# Side-chain requirements of a nanobody against a CoA-binding protein

A surface that mixes exposed hydrocarbon with charged groups poses a problem of balance: a binder must cover the nonpolar parts while replacing the hydrogen bonds that polar groups lose when water is displaced. The site examined here, on a CoA-binding protein from candidate phyla bacteria, was such a surface, formed by part of a helix, a strand and neighbouring loops. The binder was a 114-residue nanobody. All structures and binding outcomes below came from computational prediction, and none was measured.

Target sequence: MKIALFGASPRPDSLALKIQNHTISWNQTFLPINPKYEEIDGIKTYPDLTSLPEMPDLVVFMTNPQISLTLLDQVATKKVKKVWFQPGSFDDSVISKAETLGLKINTTHCILVAPQNLVEEFVNKD

Starting nanobody: DVQLQESGGGLVQAGGSLRLSCAASGSTVSDLWMGWWRQAPGKEREFVARITPGGSIKLADSVKGRFTISIDSAENTLALQMNRLKPEDTAVYYCFAQGDGLYWGQGTQVTVSS

Predicted starting complex, target first:
Amino acid sequence: MKIALFGASPRPDSLALKIQNHTISWNQTFLPINPKYEEIDGIKTYPDLTSLPEMPDLVVFMTNPQISLTLLDQVATKKVKKVWFQPGSFDDSVISKAETLGLKINTTHCILVAPQNLVEEFVNKD
Amino acid sequence: DVQLQESGGGLVQAGGSLRLSCAASGSTVSDLWMGWWRQAPGKEREFVARITPGGSIKLADSVKGRFTISIDSAENTLALQMNRLKPEDTAVYYCFAQGDGLYWGQGTQVTVSS
């Protein structure tokens, strides 16, 4: 499973860094996205979704809702269908846009506490 | 795609040394952003060291002065020389590579006894 993260951050004790370390411990491909950084904990970081070297199976949002709303255009352009919103990354406008774009979304589970198999099931379900 | 296989782990006494190796296939190591992460029991995986295609090296603060990262272009391998090992260095060590994707090895166990 290939997981991209919008809002990746090198800040110690940040939820974004915890998500990076957590998903790496699953032995999954992790693709951090943040235009502010060239690397986070030795992992090469990408400025946007279109610059990724491979298509992700899942896009996770750790951005504020206003930024999340804008970034959904990149998700649609890259034809990624599965989106995981972390708590605080969405509002009604974000949800409405994601649904209009035909995306399958999670708004109910935090990836840090969700069992790995639940995330895999979400990604693999048609 | 890139495949990675670690070796060189084992049991060593505190103050000792180990050399980890990561064999790569599917790409040339000098073209890759490569490095090492580790995971101690009950902890999340943490960064140890990385080397870029341009030869730039970064080490975690906890291993600076003790660990050295290098490539061997002839063998197409990445190495981690670990000196003055401490019990706190006990972990599974994972090789990683970034090229047209991010790739991980299976890990090799390093155990440092007091």

Residues were numbered sequentially along each chain, without an antibody numbering scheme, and belong to the nanobody unless identified as the target's. Each mutant was made from, and compared with, the best design at that point, called the working design.

## 1. Arg50 to Pro and Phe96 to Ala

Computed binding went down sharply with Arg50 to Pro and Phe96 to Ala, and the mutant could not be placed reliably on the target. Arg50, in CDR2, had formed a salt bridge with target Glu39 and rested against target Gly42. Phe96, in CDR3, had covered target Ile43. Proline carries no charge and alanine offers little nonpolar surface, so either mutation could have been responsible.

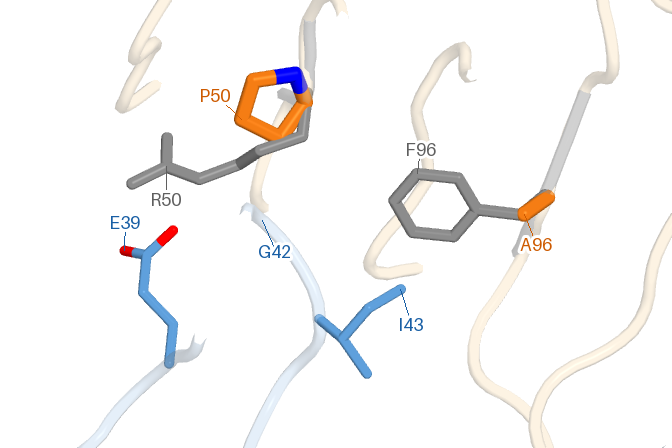
Arg50 to Pro and Phe96 to Ala laid onto the earlier pose near target Glu39, Gly42 and Ile43, with old side chains gray, new ones orange and target residues blue. The close-ups each come from a single predicted structure, whose polar contacts are dashed; the description keeps to bonds found in a majority of the models.

## 2. Thr52 to Asp

Replacing Thr52 with Asp left predicted affinity essentially unchanged. Neither side chain at this CDR2 position made a lasting contact with the target, which probably explained why the added charge was tolerated. A backbone hydrogen bond from Leu102 to target Thr29 disappeared without evident cost. The starting sequence remained the working design.

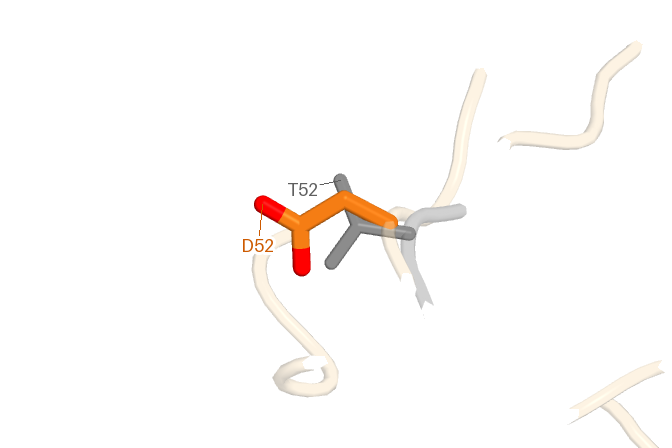
Thr52 to Asp, with no target residue near enough to be drawn.

## 3. Gln98 to Trp

Gln98 to Trp was expected to reduce affinity greatly, and no dependable binding mode emerged. In CDR3, Gln98 had lain against target Ile43 and Lys44 and hydrogen-bonded to the Lys44 backbone. The bulky, rigid indole was presumably unable to reproduce the bond made by a slender, flexible amide.

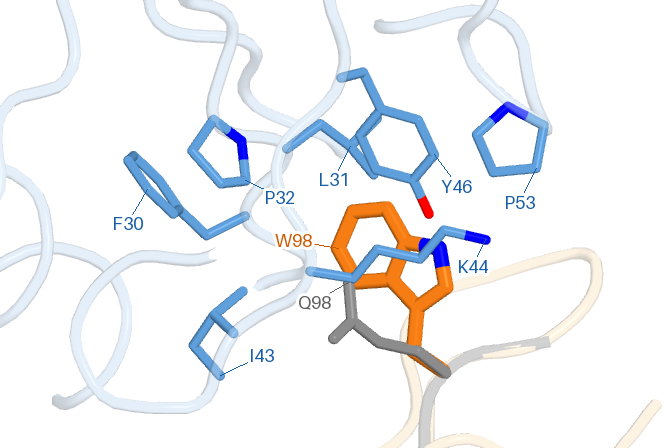
Gln98 to Trp laid onto the earlier pose, among target residues including Ile43, Lys44 and Tyr46.

## 4. Phe96 to Tyr

Predicted affinity was higher after Phe96 to Tyr. The ring still covered target Ile43, and the residue now hydrogen-bonded to the backbone of target Gly42, a plausible benefit of placing a hydroxyl beside a loop. Nearby contacts also changed: Leu102 reached target Ile43 but lost its backbone bond to target Glu54, while Asp100 came close to the like charge of that glutamate. This mutant became the working design.

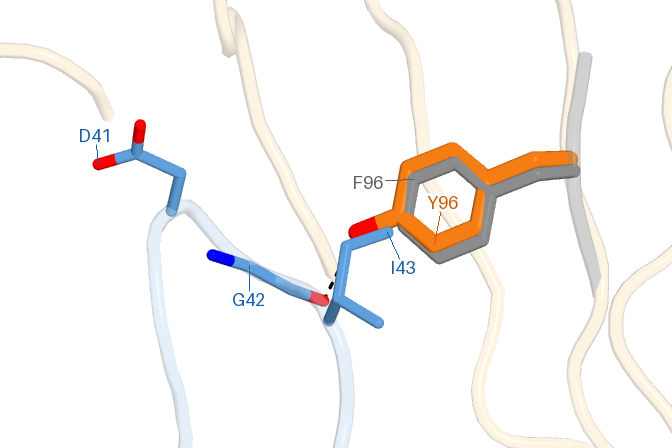
Phe96 to Tyr beside target Asp41, Gly42 and Ile43.

## 5. Gly101 to Ala

With Gly101 changed to Ala, computed binding went down. The CDR3 glycine had grazed target Thr29, Pro53 and Glu54, whereas alanine brushed only Glu54. Such light contacts explained little, although the loop may have needed a backbone shape that glycine adopts more easily. Gly101 was retained.

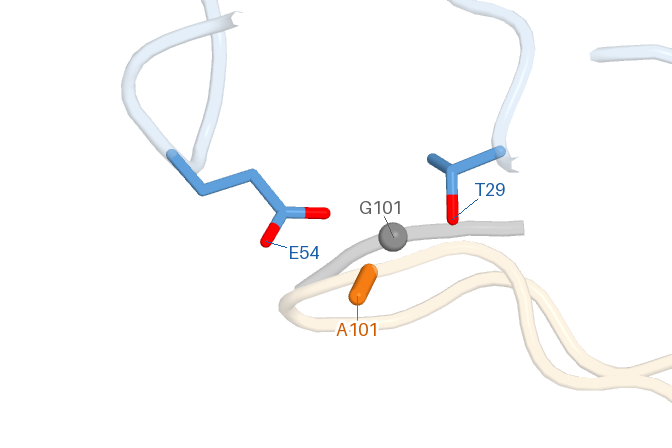
Gly101 to Ala near target Thr29 and Glu54.

## 6. Asp100 to Ser

Asp100 to Ser made no appreciable difference to computed binding. It removed a negative charge from CDR3 near target Glu54, and the serine only skimmed that residue and target Pro53. Any repulsion had apparently been weak, as is common between charges exposed to water. The mutation was not carried forward at this stage.

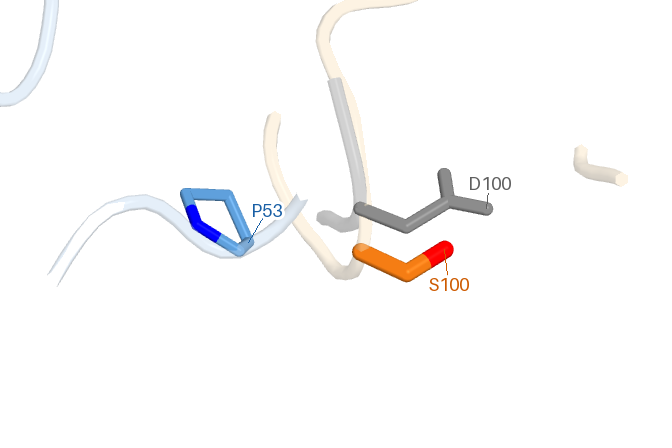
Asp100 to Ser next to target Pro53.

## 7. Gln98 to Leu and Tyr103 to Trp

Combining Gln98 to Leu with Tyr103 to Trp gave a much lower predicted affinity and left the complex poorly defined. Leucine has no side-chain group that could maintain the hydrogen bond to the backbone of target Lys44. Tyr103, also in CDR3, had only grazed target Glu54. Position 98 was therefore the likelier cause, though this mutant could not separate the two.

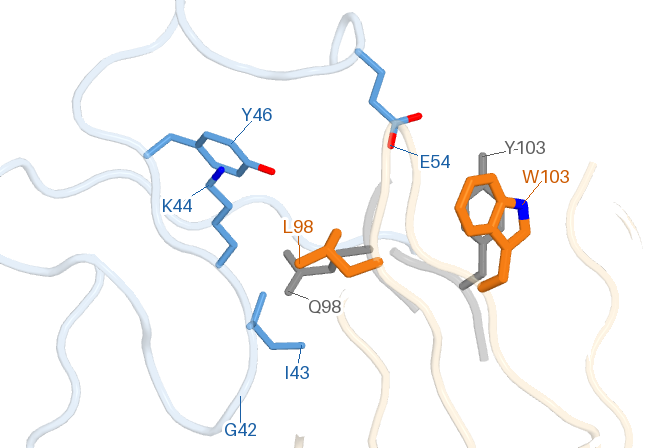
Gln98 to Leu and Tyr103 to Trp, with target Ile43, Lys44, Tyr46 and Glu54.

## 8. Gly99 to Arg and Gly101 to Tyr

The pair Gly99 to Arg and Gly101 to Tyr was expected to reduce affinity. Arg99 merely brushed target Tyr46, as the glycine had, but Tyr101 reached target Lys2 and Glu54 and hydrogen-bonded to the latter. Framework Glu44 gained a bond to target His22, while Gln98 lost contact with target Ile43. The new contacts may not have repaid the cost of replacing both CDR3 glycines, a reading consistent with the Ala101 mutant. Neither mutation was kept.

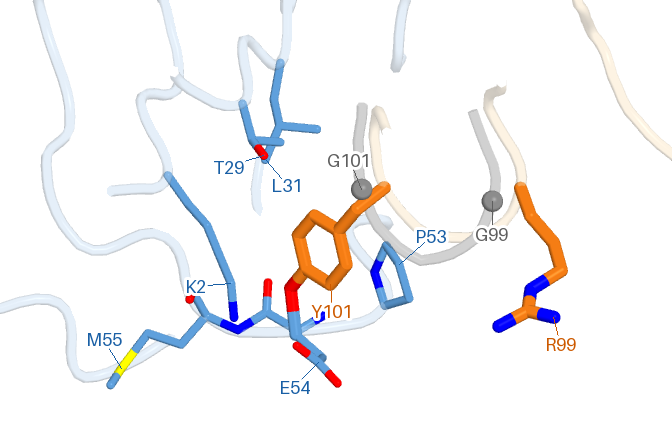
Gly99 to Arg and Gly101 to Tyr, with target residues including Lys2, Thr29, Pro53 and Glu54.

## 9. Leu102 to Val

Computed binding went up when Leu102 was shortened to Val. This CDR3 leucine had touched target Thr29, Phe30 and Ile43 and made a backbone hydrogen bond to Thr29. Valine kept the contact with Thr29, and its backbone bonded to target Glu54 instead.

Elsewhere, Trp33 gained contact with target Ile43, and framework Glu44 and Arg45 met the target helix at Ser25 and Ile24, respectively. Trp37 and Tyr96 lost their hydrogen bonds to the backbone of target Asp41 and Gly42. The smaller side chain seemed to let the nanobody settle differently across the whole site. Val102 joined Tyr96 in the working design.

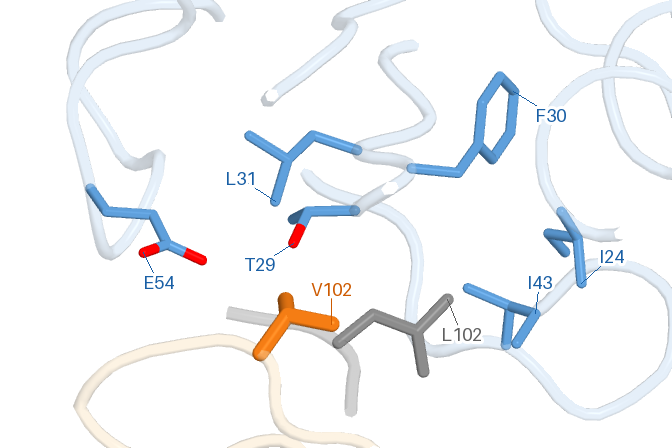
Leu102 to Val among target residues including Thr29, Phe30, Ile43 and Glu54.

## 10. Gly54 to Pro

For Gly54 to Pro, predicted affinity stayed about level. This CDR2 position had no persistent contact with the target before or after, and the loop apparently accommodated the more rigid residue. The working design kept its glycine.

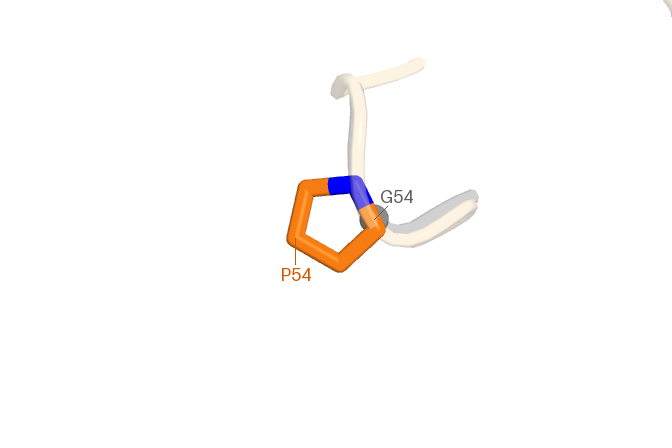
Gly54 to Pro, with no target residue within drawing range.

## 11. Tyr96 to Phe

Returning Tyr96 to Phe had little effect on computed binding. Both rings covered target Ile43, and the hydrogen bond to target Gly42 had already disappeared with the arrival of Val102. The earlier advantage of the hydroxyl thus appeared to depend on the surrounding residues. Tyr96 stayed in place.

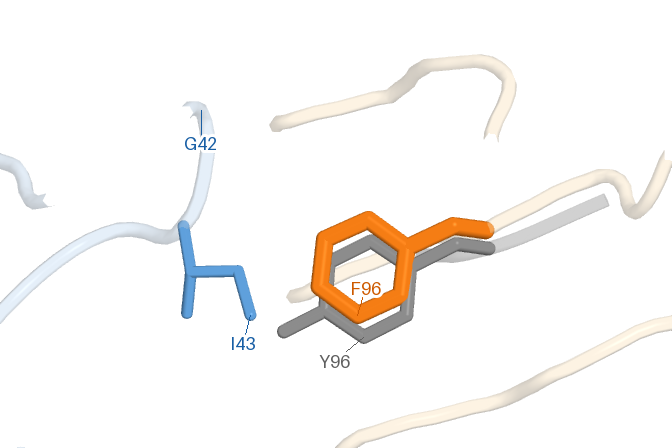
Tyr96 to Phe beside target Gly42 and Ile43.

## 12. Lys58 to Thr and Val102 to Gly

Predicted affinity was far lower with Lys58 to Thr and Val102 to Gly. In CDR2, Lys58 had lightly touched target Glu39, and threonine made no stable contact. Gly102 formed backbone hydrogen bonds to target Thr29 and Glu54 but had no side chain to set against Thr29. Trp104 gained contacts, while Gln98 lost its bond to target Lys44, and Trp37 and Glu44 lost contact with target Ile24 and Ser25. Removing either the positive charge or the nonpolar side chain could have caused the decline.

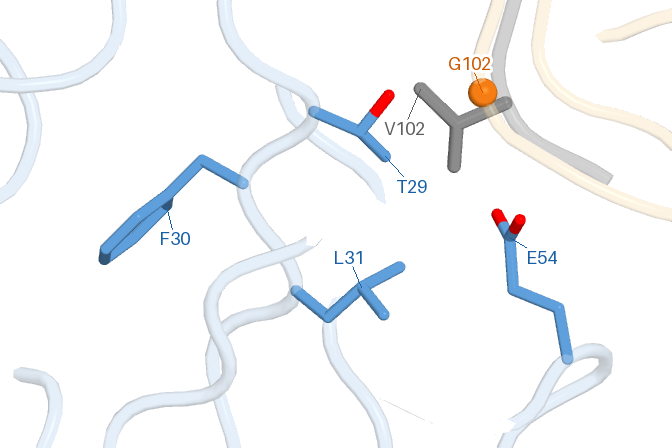
Val102 to Gly near target Thr29, Phe30, Leu31 and Glu54.

## 13. Met34 to Ile and Asp100 to Ser

Together, Met34 to Ile and Asp100 to Ser were expected to enhance affinity. Position 34, in CDR1, made no regular contact with the target as either residue. Ser100 skimmed target Pro53 and Glu54, where aspartate had skimmed only Pro53, and Arg50 lost contact with target Gly42. These contacts did not explain the gain.

Serine alone had been neutral in an earlier background, so Ile34 may have acted indirectly, perhaps by positioning the adjacent Trp33, but it was never tested alone. Both mutations entered the working design.

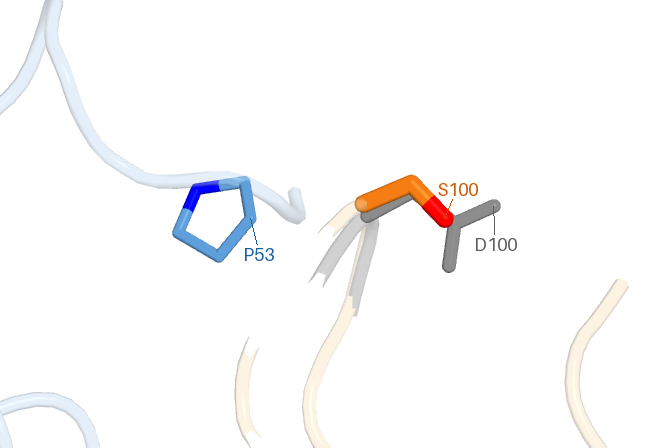
Asp100 to Ser alongside target Pro53.

## 14. Val102 to Leu

Changing Val102 back to Leu sent computed binding steeply down. Leucine again reached target Phe30 and Ile43, and its backbone bond moved from target Glu54 to Thr29. Tyr96 regained its bond to target Gly42, but Trp33 lost target Ile43, and Glu44 lost the helix residues Asn21 and Ser25 of the target. This largely reversed the changes in mutant 9, suggesting that leucine's extra local contacts came at the expense of the overall fit.

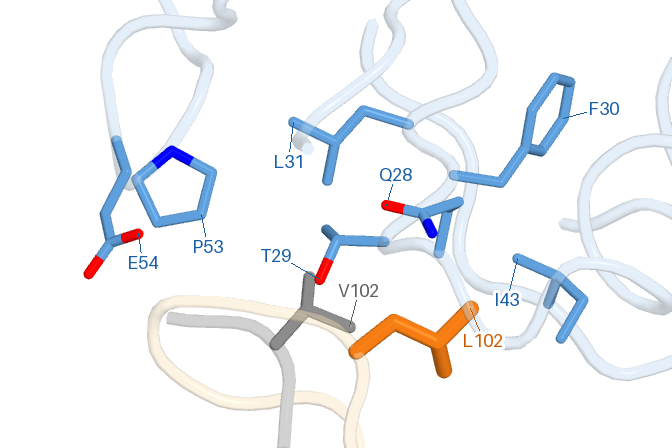
Val102 to Leu among target residues including Thr29, Phe30, Ile43 and Glu54.

## 15. Arg50 to Lys

Arg50 to Lys lowered predicted affinity substantially. Lysine lay against target Glu39 and preserved the salt bridge, and the only contact lost was between Trp33 and target Ile43. The contacts did not account for so large an effect. The broad, flat guanidinium of arginine may have held the glutamate or neighbouring side chains in a way that an amine could not. Arg50 was retained.

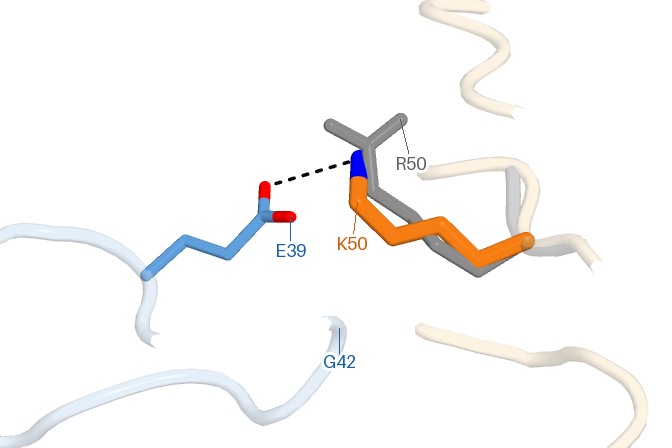
Arg50 to Lys facing target Glu39 and Gly42.

## 16. Ser100 to Asp and Val102 to Leu

A large reduction in affinity was expected for Ser100 to Asp combined with Val102 to Leu. Aspartate, like serine, only grazed target Pro53 and Glu54, and leucine again moved its backbone bond to target Thr29. Glu44 gained hydrogen bonds to target His22, but Trp33 lost target Ile43, and Arg45 and Gln98 lost their bonds to target Ser25 and Tyr46. Leucine alone had produced a large predicted loss in mutant 14, so the aspartate was not needed to explain this one.

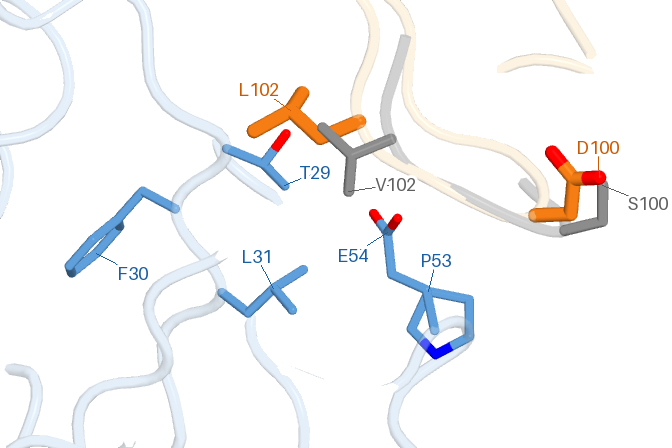
Ser100 to Asp and Val102 to Leu, with target Thr29, Phe30, Pro53 and Glu54.

## 17. Gln98 to Tyr

Computed binding dropped greatly with Gln98 to Tyr. In the working design, glutamine hydrogen-bonded to both target Tyr46 and the backbone of target Lys44. Tyrosine lay against target Ile43, Lys44 and Tyr46 but bonded to the backbone of target Phe30 instead. The nanobody shifted, and Glu44 lost contact with target Asn21. A larger contact surface and a different hydrogen bond apparently could not replace the amide.

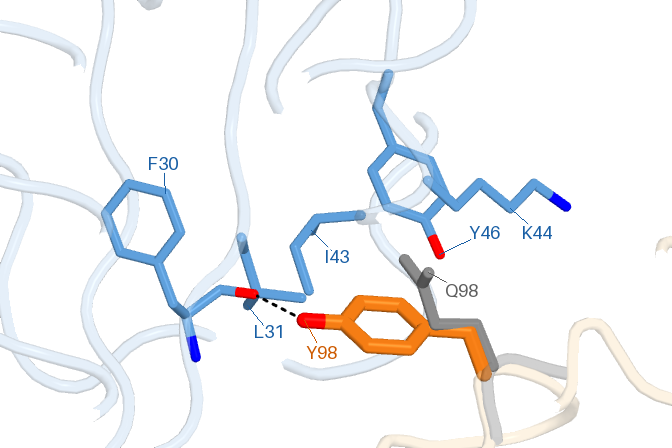
Gln98 to Tyr among target Phe30, Leu31, Ile43, Lys44 and Tyr46.

## 18. Trp33 to Asp

After Trp33 to Asp, predicted affinity was much lower and no reliable pose was found. The CDR1 indole had spanned target Glu39, Ile43 and Lys44 and hydrogen-bonded to the backbone of target Gly42. Aspartate removed both the broad surface and the hydrogen-bond donor, and it probably brought a negative charge close to the acidic target loop.

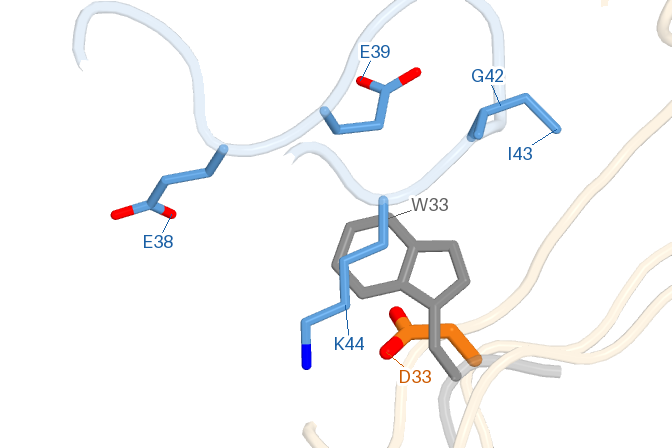
Trp33 to Asp beside target Glu38, Glu39, Gly42, Ile43 and Lys44.

## 19. Gln98 to Leu

On its own, Gln98 to Leu was expected to reduce affinity severely, and the binding mode was again uncertain. Leucine is close to glutamine in size but cannot make the side-chain hydrogen bonds to target Lys44 and Tyr46. Excess bulk was therefore unlikely to be the whole explanation at this position, since every replacement tried had also removed the amide. The result further suggested that Leu98 was enough to account for the outcome of mutant 7.

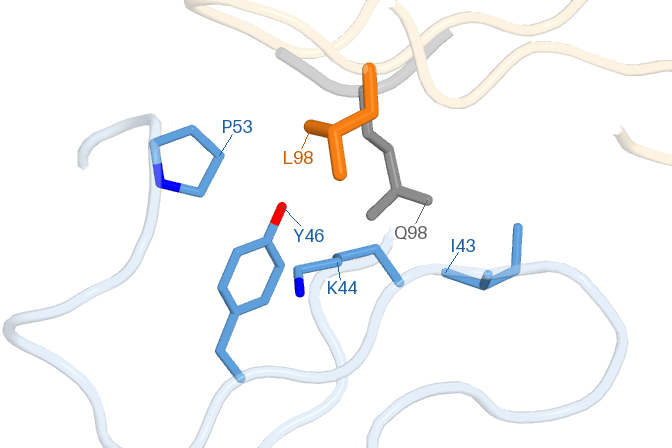
Gln98 to Leu near target Ile43, Lys44, Tyr46 and Pro53.

## The final design

The best design overall was mutant 13, which carried Met34 to Ile, Phe96 to Tyr, Asp100 to Ser and Leu102 to Val. Its predicted affinity was far higher than that of the starting nanobody, and its interface was modelled with confidence.

Final nanobody: DVQLQESGGGLVQAGGSLRLSCAASGSTVSDLWIGWWRQAPGKEREFVARITPGGSIKLADSVKGRFTISIDSAENTLALQMNRLKPEDTAVYYCYAQGSGVYWGQGTQVTVSS

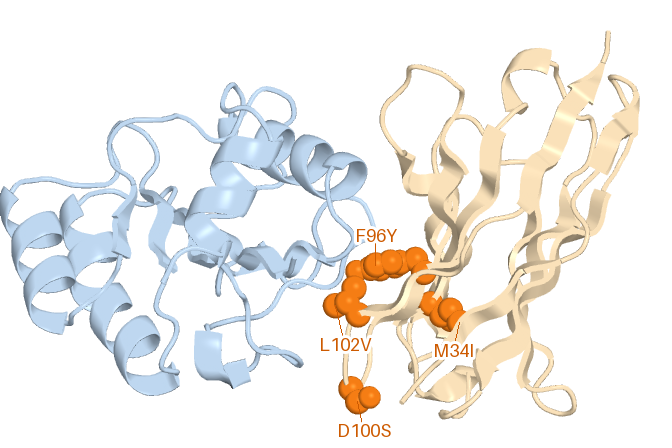
The whole final complex, with the target pale blue, the nanobody pale orange and side chains that differ from the start as orange spheres.

## What the predictions favored at this site

The predictions favored a binder that gripped the target loop from Glu39 to Tyr46 with both nonpolar surface and well-placed polar groups. Trp33 supplied a broad ring and a backbone-directed hydrogen bond, Gln98 supplied an amide for target Lys44 and Tyr46, and either Tyr or Phe at position 96 covered target Ile43. Target Glu39 was best met by arginine at position 50, joined in the final model by a salt bridge from Lys58. Beside target Thr29, position 102 favored a compact, branched valine.

Framework residues completed the interface, although none was mutated. Trp37, Arg45 and Trp104 surrounded target Ile24, Glu44 lay along the same helix, and Phe47 covered target Asp41 and Gly42. Ile34 and Ser100 were favored as a pair, while positions 52 and 54 tolerated the changes tried.

The predictions argued against aromatic or aliphatic replacements for Gln98, an acid at position 33, lysine at 50, leucine at 102 and side chains in place of Gly101. Additional contacts at a mutated position did not ensure higher predicted affinity, and the favored side chains appeared to be those that preserved the fit of the whole interface.